# Substitutions in a minibinder against a Myxococcia thioesterase domain

The target is a thioesterase domain-containing protein from Myxococcia, and the sequence used may represent just one domain of it. Its binding site combines an N-terminal helix, the loop and strand that follow, a central patch and the C-terminal tail.

Target sequence: MDATIMSLMRPDIRLAEGGRSELRFEARPEFTIPGGSVQGGIVAVWLDMAMAVAGEGSFSTADLQLQILRPVREGPFDALGSIVREGRRIVFAEAELRAPDGTVLARGRQTAVPVAQTPAP

Starting binder: SNSDFIAFIIVEYLGDQLKKTRKKMAEGDSDELEEEFRRLLRLLKELSAKAIERYGEPGAKVVARVFAKLQ

This is the structural model for those sequences.
């Protein structure tokens, strides 16, 4: 089956262990605005994916915040996700997007709800 | 809902990436491609186990399908 969002974004998943993840993304022409920066909404998707992989797909986003600290240009980019806290009813997660030299280009964080083991009514 | 199955999307994606890596290896193998294959396979096994643990039979069916396609 073709996983639509994963197929579109094409992350290279490099790590998913211990509530941490590392995804690598390329800057692609279809995701960039004039001037060569990746569009901010795309950066939000990448960071959300990093957090989702860090959580092994076990939670759904309730609130997502993004700060773009520097222009996101050229690539490749490393999105590093972490589960900050996992409670019974609420999960906190964060992620950073980094340039190859380690410079932090963007940060994300979210509040999320654990996915039920059975389908929600 | 689609949010209840994010774990399955990740597992299927890893399976697809493994197939692509194996195709590249058949066209010209390298140490880098073999390391990539081992890394992706480890991730697939780990995340498959978590999908089964969390979702039971629906997860087991997705995992079985993904591994069957890798043969």

The 71-residue binder met this site with two helices. Helix 1 lay against the target's Met6, Ile13, Val53 and Gly57, while helix 2 ran from the target's Asp12 past Glu56 to Gln117.

All structures and binding outcomes here were computed, not measured. Each design was built from, and compared with, the best one so far, called the working design.

## Design 1: L14Y

With L14Y, predicted binding suffered badly. The binder's Leu14, in helix 1, had packed against the target's Ile13, and with tyrosine no reliable complex emerged. The larger, rigid ring may not have fitted there.

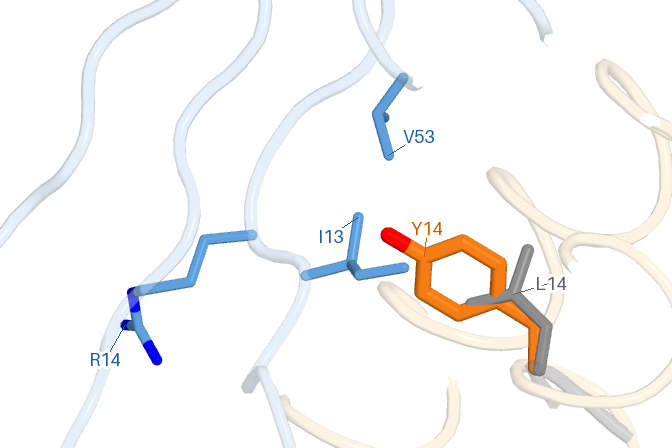
L14Y overlaid on the earlier pose near target Ile13, Arg14 and Val53, with the old side chain gray, the new one orange and target residues blue. These views use one predicted model apiece and draw its polar contacts as dashes; the text follows the consensus of the predictions, so the two can differ.

## Design 2: I9F, I10M, E12A and L43K

Together, I9F, I10M, E12A and L43K seemed to hurt modelled binding severely, leaving no dependable pose. The binder's Ile9 had rested on target Ala3 and Met6, and Ile10 on target Val53, while Glu12 hardly reached the target. Binder Leu43 had covered target Ile13, Leu15 and Ala16. A charged lysine plausibly suited that nonpolar patch poorly, though it was not tested alone.

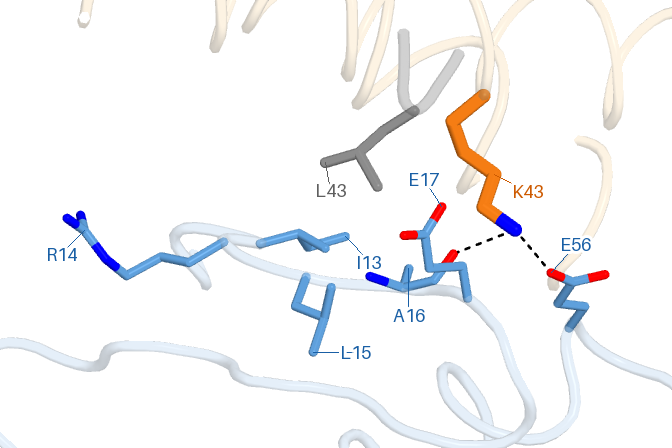
L43K near target Ile13, Leu15 and Ala16.

## Design 3: F5N, K20E and L47M

With F5N, K20E and L47M, predicted affinity rose. In helix 2, the flexible Met47 kept leucine's contact with target Glu56 and also reached target Val53. The binder's loop residue Asn5 grazed target Gly57 and Val115, where phenylalanine had made no lasting contact, and binder position 20 stayed clear of the target. No substitution could be credited individually, and all three entered the working design.

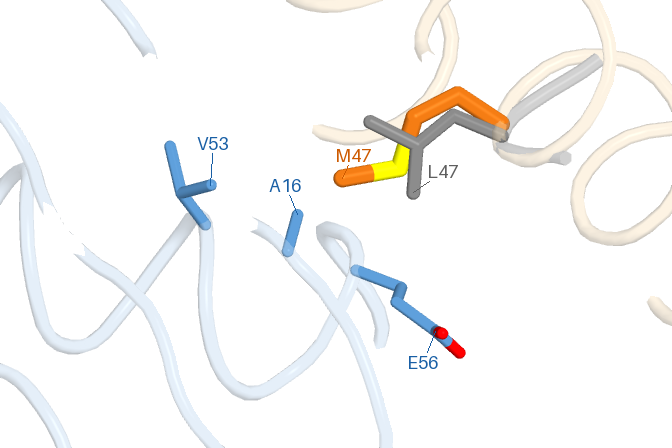
L47M with target Ala16, Val53 and Glu56.

## Design 4: Y13K, R39K and R42I

The binder was changed by Y13K, R39K and R42I, and a large predicted impairment followed. No trustworthy pose remained. Binder Tyr13 had nestled among target Met6, Arg10, Pro11 and Ile13, hydrogen-bonding to the Pro11 backbone. Binder Arg39 had paired with target Asp12 and bonded to the target's Ile13 backbone, and Arg42 had paired with target Glu17. Several polar anchors were thus altered at once.

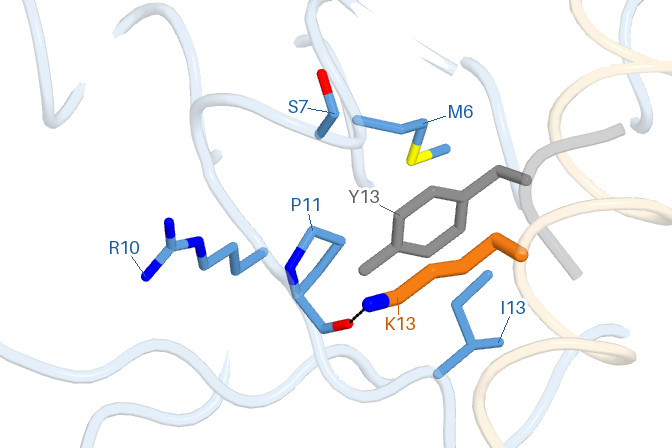
Y13K among target Met6, Arg10, Pro11 and Ile13.

## Design 5: I9L

Carrying I9L, the binder was expected to track the working design closely. This helix 1 side chain moved from target Asp2 to Thr4, and binder Leu14 lost touch with target Ile13. Trading one aliphatic shape for another apparently mattered little at this edge of the site, and the substitution was not kept.

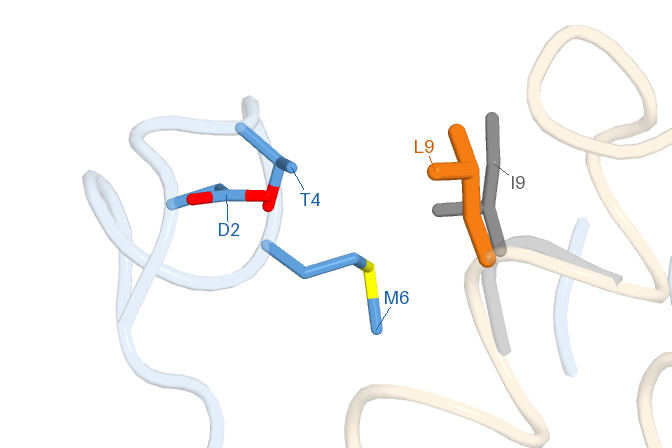
I9L beside target Asp2, Thr4 and Met6.

## Design 6: E36K

On introducing E36K, predicted binding improved. Glu36, in helix 2, had made no persistent contact, and lysine only brushed target Asp12. Binder Tyr13 also picked up target Ser7. Reversing a charge near an aspartate probably made the electrostatics more favorable, even without a salt bridge. Lys36 joined the working design.

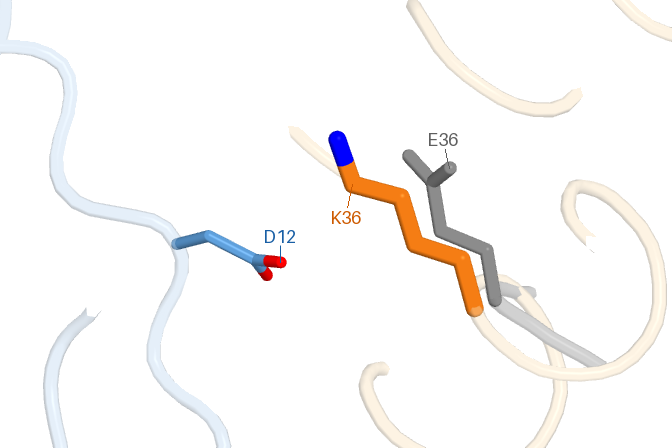
E36K near target Asp12.

## Design 7: Y13F, E20Q, L43K and M47T

The set Y13F, E20Q, L43K and M47T appeared very harmful to modelled binding, and no credible complex formed. It removed the binder's Tyr13 hydroxyl and the charge of Glu20, which by then paired with target Arg10. It also put lysine where leucine had met target Ile13 and Ala16, and shortened the side chain lying on target Glu56. Any of these could have contributed.

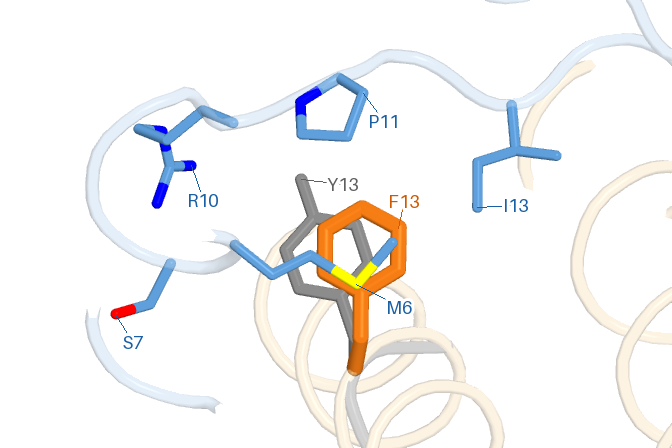
Y13F overlaid on the earlier pose, among target Met6, Ser7, Arg10, Pro11 and Ile13.

## Design 8: A7M, Q17F, R54Q and Y55H

With A7M, Q17F, R54Q and Y55H, computed affinity fell steeply. Binder Arg54 had formed a salt bridge with target Glu56, Tyr55 had packed on target Val115 and Gln117, and both had hydrogen-bonded to target Thr118. Their replacements made only glancing contacts. In helix 1, Met7 met target Glu56 instead of Gly57, and Phe17 lay against target Asp12. The loosened hold on the target's tail was a likely contributor.

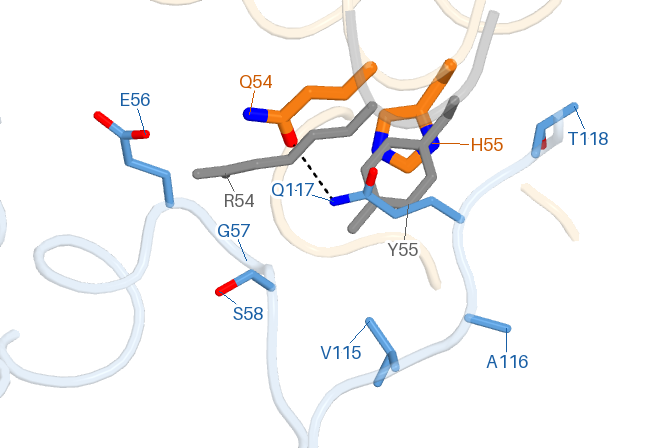
R54Q and Y55H near target Glu56, Val115, Gln117 and Thr118.

## Design 9: E20A, L40Y, M47H and R54K

Changing the binder by E20A, L40Y, M47H and R54K brought a predicted impairment. Binder Ala20 gave up the salt bridge to target Arg10, and His47 scarcely reached target Glu56. Lys54 kept its backbone bond to target Thr118 but lost the pairing with Glu56, which binder Lys50 took up. Binder Tyr40 added hydrogen bonds to target Asp12 and Ile13, where leucine had barely reached, but these apparently did not offset the losses.

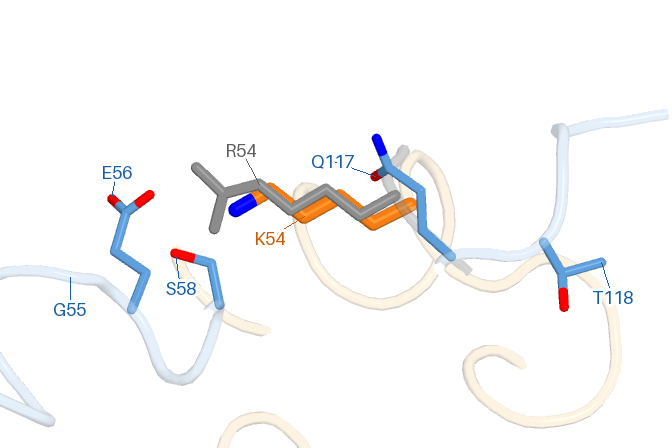
R54K near target Glu56, Ser58, Gln117 and Thr118.

## Design 10: E46V

With E46V included, the binder was predicted to stay about level with the working design. Glu46, in helix 2, had only skimmed target Ala16, and valine made no stable contact. Neither seemed to contribute much, and Glu46 stayed.

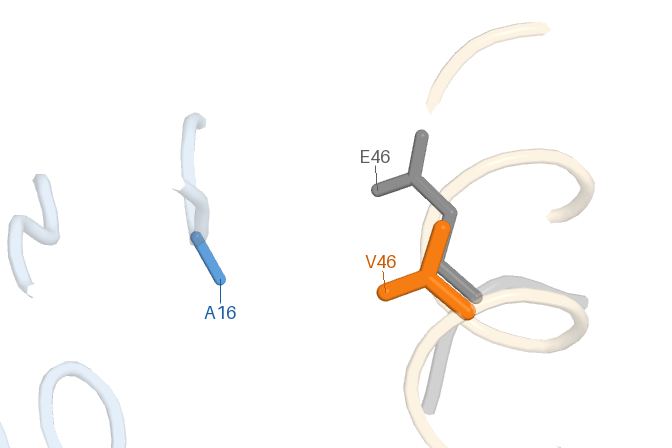
E46V near target Ala16.

## Design 11: Y13L

As for Y13L, predicted binding suffered greatly. Leucine still touched target Met6, Ser7 and Ile13 but lost Arg10, Pro11 and the hydrogen bond. The salt bridges from binder Glu20 and Arg39 also disappeared. A smaller, purely nonpolar side chain seemed unable to hold this loop of the target.

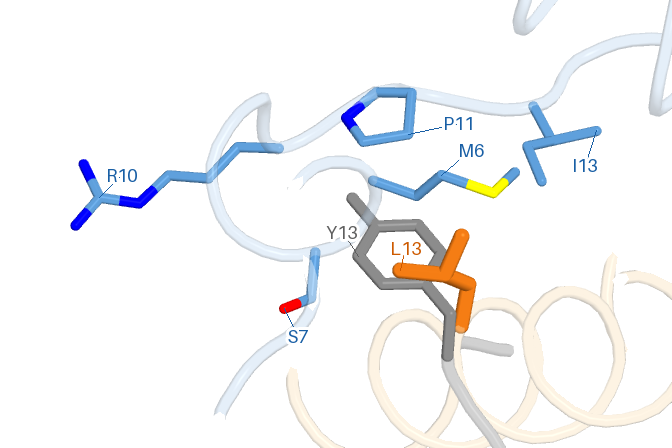
Y13L among target Met6, Ser7, Arg10, Pro11 and Ile13.

## Design 12: I10L, R39T, L43P and R54Q

Combined, I10L, R39T, L43P and R54Q looked highly damaging to modelled binding. Binder Leu10 kept isoleucine's contacts and added target Glu56, but Thr39 lost the bonds to target Asp12 and Ile13, and Gln54 those to target Glu56 and Thr118. Pro43 left target Ile13 and may have distorted helix 2. New salt bridges from binder Lys36 and Arg42 did not rescue the design.

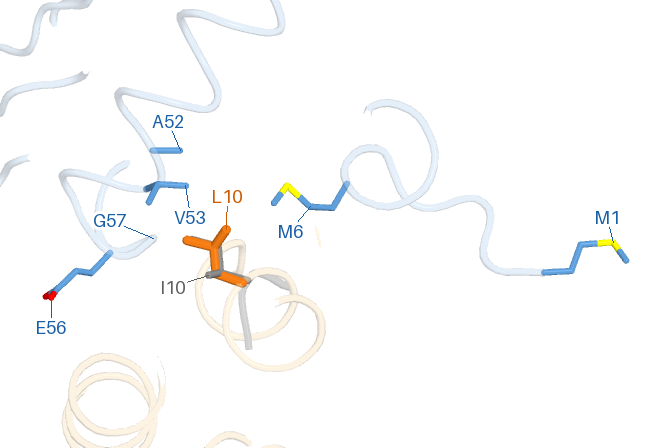
I10L near target Met6, Val53 and Glu56.

## Design 13: Y13Q

With Y13Q, expected affinity dropped sharply. Glutamine preserved the hydrogen bond to the target's Pro11 backbone and still touched Met6 and Ile13, but lost Ser7 and Arg10. Binder Gln17 gained hydrogen bonds nearby. Polar bonding alone thus seemed insufficient, suggesting that tyrosine's broad ring mattered.

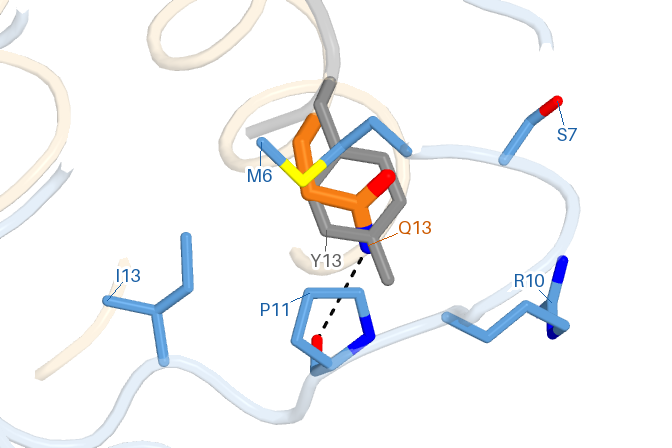
Y13Q among target Met6, Ser7, Arg10, Pro11 and Ile13.

## Design 14: Y13F, K36R and Y55L

After Y13F, K36R and Y55L, the predicted result was a large impairment. Binder Phe13 retained tyrosine's packing but could not hydrogen-bond to target Pro11. Arg36 formed a full salt bridge with target Asp12, while Leu55 largely let go of the target's tail. The missing hydroxyl at position 13 may have mattered, but its effect could not be separated from the other changes.

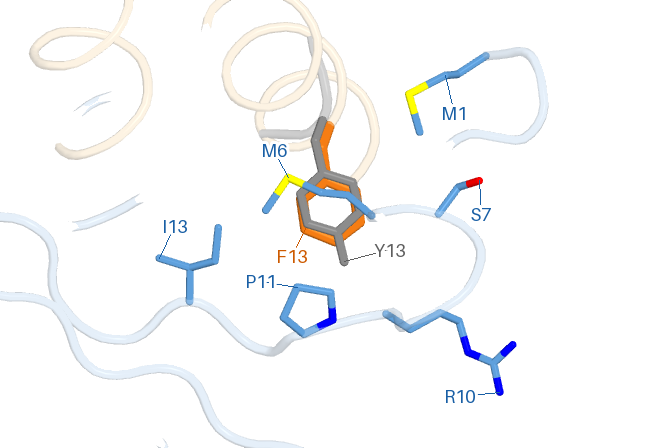
Y13F among target Met6, Ser7, Arg10, Pro11 and Ile13.

## Design 15: I6P, I9Q, V11I and E46F

Bearing I6P, I9Q, V11I and E46F, the binder was predicted to outbind the working design. Pro6 stayed against target Gly57, and neighboring binder Ala7 gained a backbone hydrogen bond to that glycine. Proline is often tolerated at the start of a helix and may have helped position this one. Binder Phe46 reached target Glu56, which neither glutamate nor valine had done. Gln9 loosened its contact with target Met6, and binder position 11 remained away from the interface. The gain belonged to the group, and all four were carried forward.

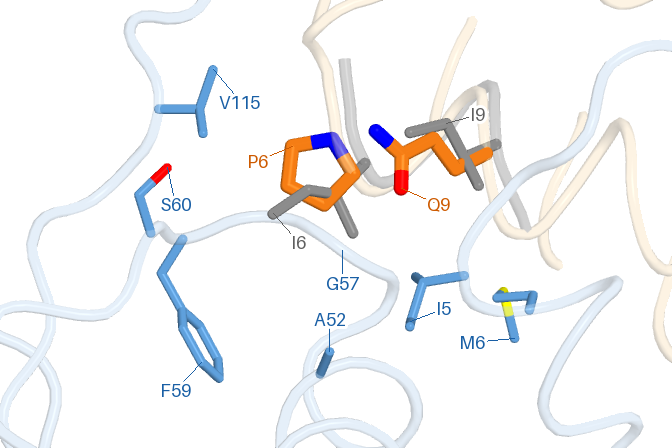
I6P and I9Q near target Ile5, Met6 and Gly57.

## Design 16: P6V, I10M, Y13N and L40Y

In the case of P6V, I10M, Y13N and L40Y, computed binding suffered heavily. Binder Asn13 held only target Met6 and lost its hydrogen bond. Val6 stayed on target Gly57, Met10 shifted from target Met6 toward Ala52 and Gly57, and Tyr40 bonded to the target backbone at Pro11 and Ile13. Given the earlier single substitutions, losing Tyr13 was the likeliest cause.

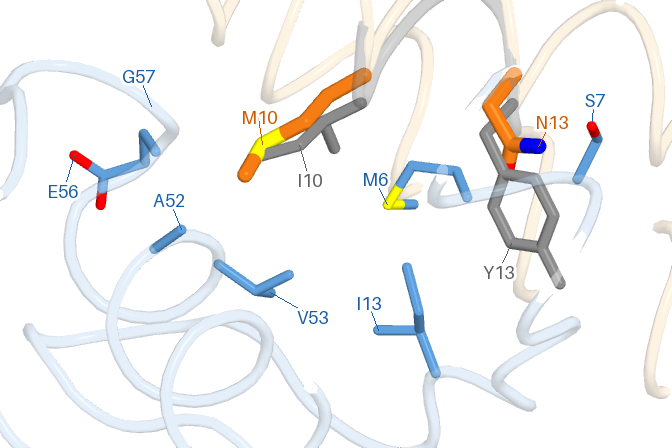
Y13N and I10M near target Met6, Ile13, Ala52 and Val53.

## Design 17: P6V, I10M, R54H and Y55V

Taken together, P6V, I10M, R54H and Y55V seemed to weaken modelled binding greatly. Val6 still touched target Gly57 and Met10 spread onto Ala52 and Gly57, but binder Ala7 lost its hold on that glycine. His54 kept only target Gln117, and Val55 barely met the tail. Both helices had apparently loosened, even with binder Tyr13 in place.

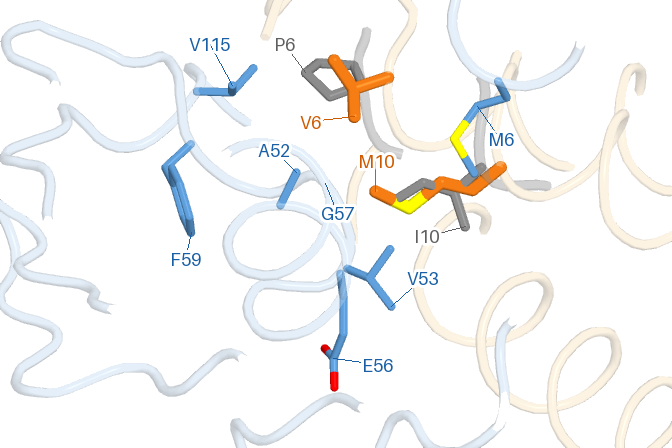
I10M and P6V near target Met6, Ala52, Val53 and Gly57.

## What the predictions favor

Design 15 was the best overall, with a confidently modelled interface and far better predicted binding than the start. It carried F5N, I6P, I9Q, V11I, K20E, E36K, E46F and L47M.

Final binder: SNSDNPAFQIIEYLGDQLKETRKKMAEGDSDELEEKFRRLLRLLKFMSAKAIERYGEPGAKVVARVFAKLQ

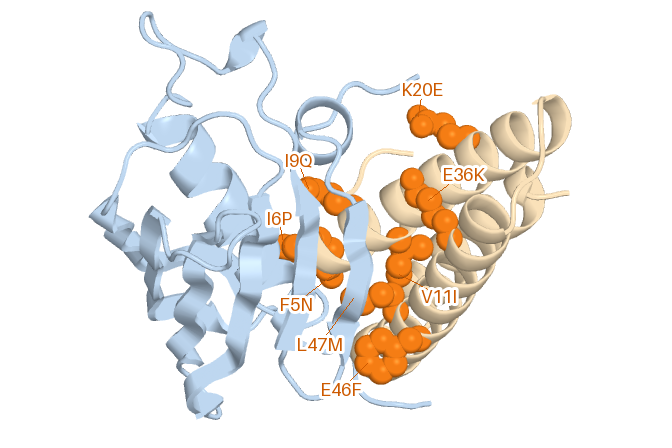
The final complex, with the target pale blue, the binder pale orange and side chains that differ from the start as orange spheres.

The predictions most clearly favored tyrosine at binder position 13, with its ring among target Met6, Arg10 and Ile13 and a hydrogen bond to the Pro11 backbone. Near target Asp12 they favored positive charge, with lysine at binder position 36 alongside Arg39.

Other preferences rested on grouped substitutions and were less certain. Compact binder Pro6 and Ala7 suited target Gly57, while aliphatic Ile10 and Leu43 covered the nonpolar patches at target Val53 and Ile13. Binder Phe46, Met47 and Lys50 offered large side chains to target Glu56. Binder Arg54 paired with that glutamate and, with aromatic Tyr55, held the target's tail. Binder position 9 tolerated some variation.

The models argued against replacing binder Tyr13 or placing tyrosine at position 14. More tentatively, they disfavored lysine or proline at binder position 43 and shorter side chains at 39, 54 and 55, losses that new contacts elsewhere did not make up.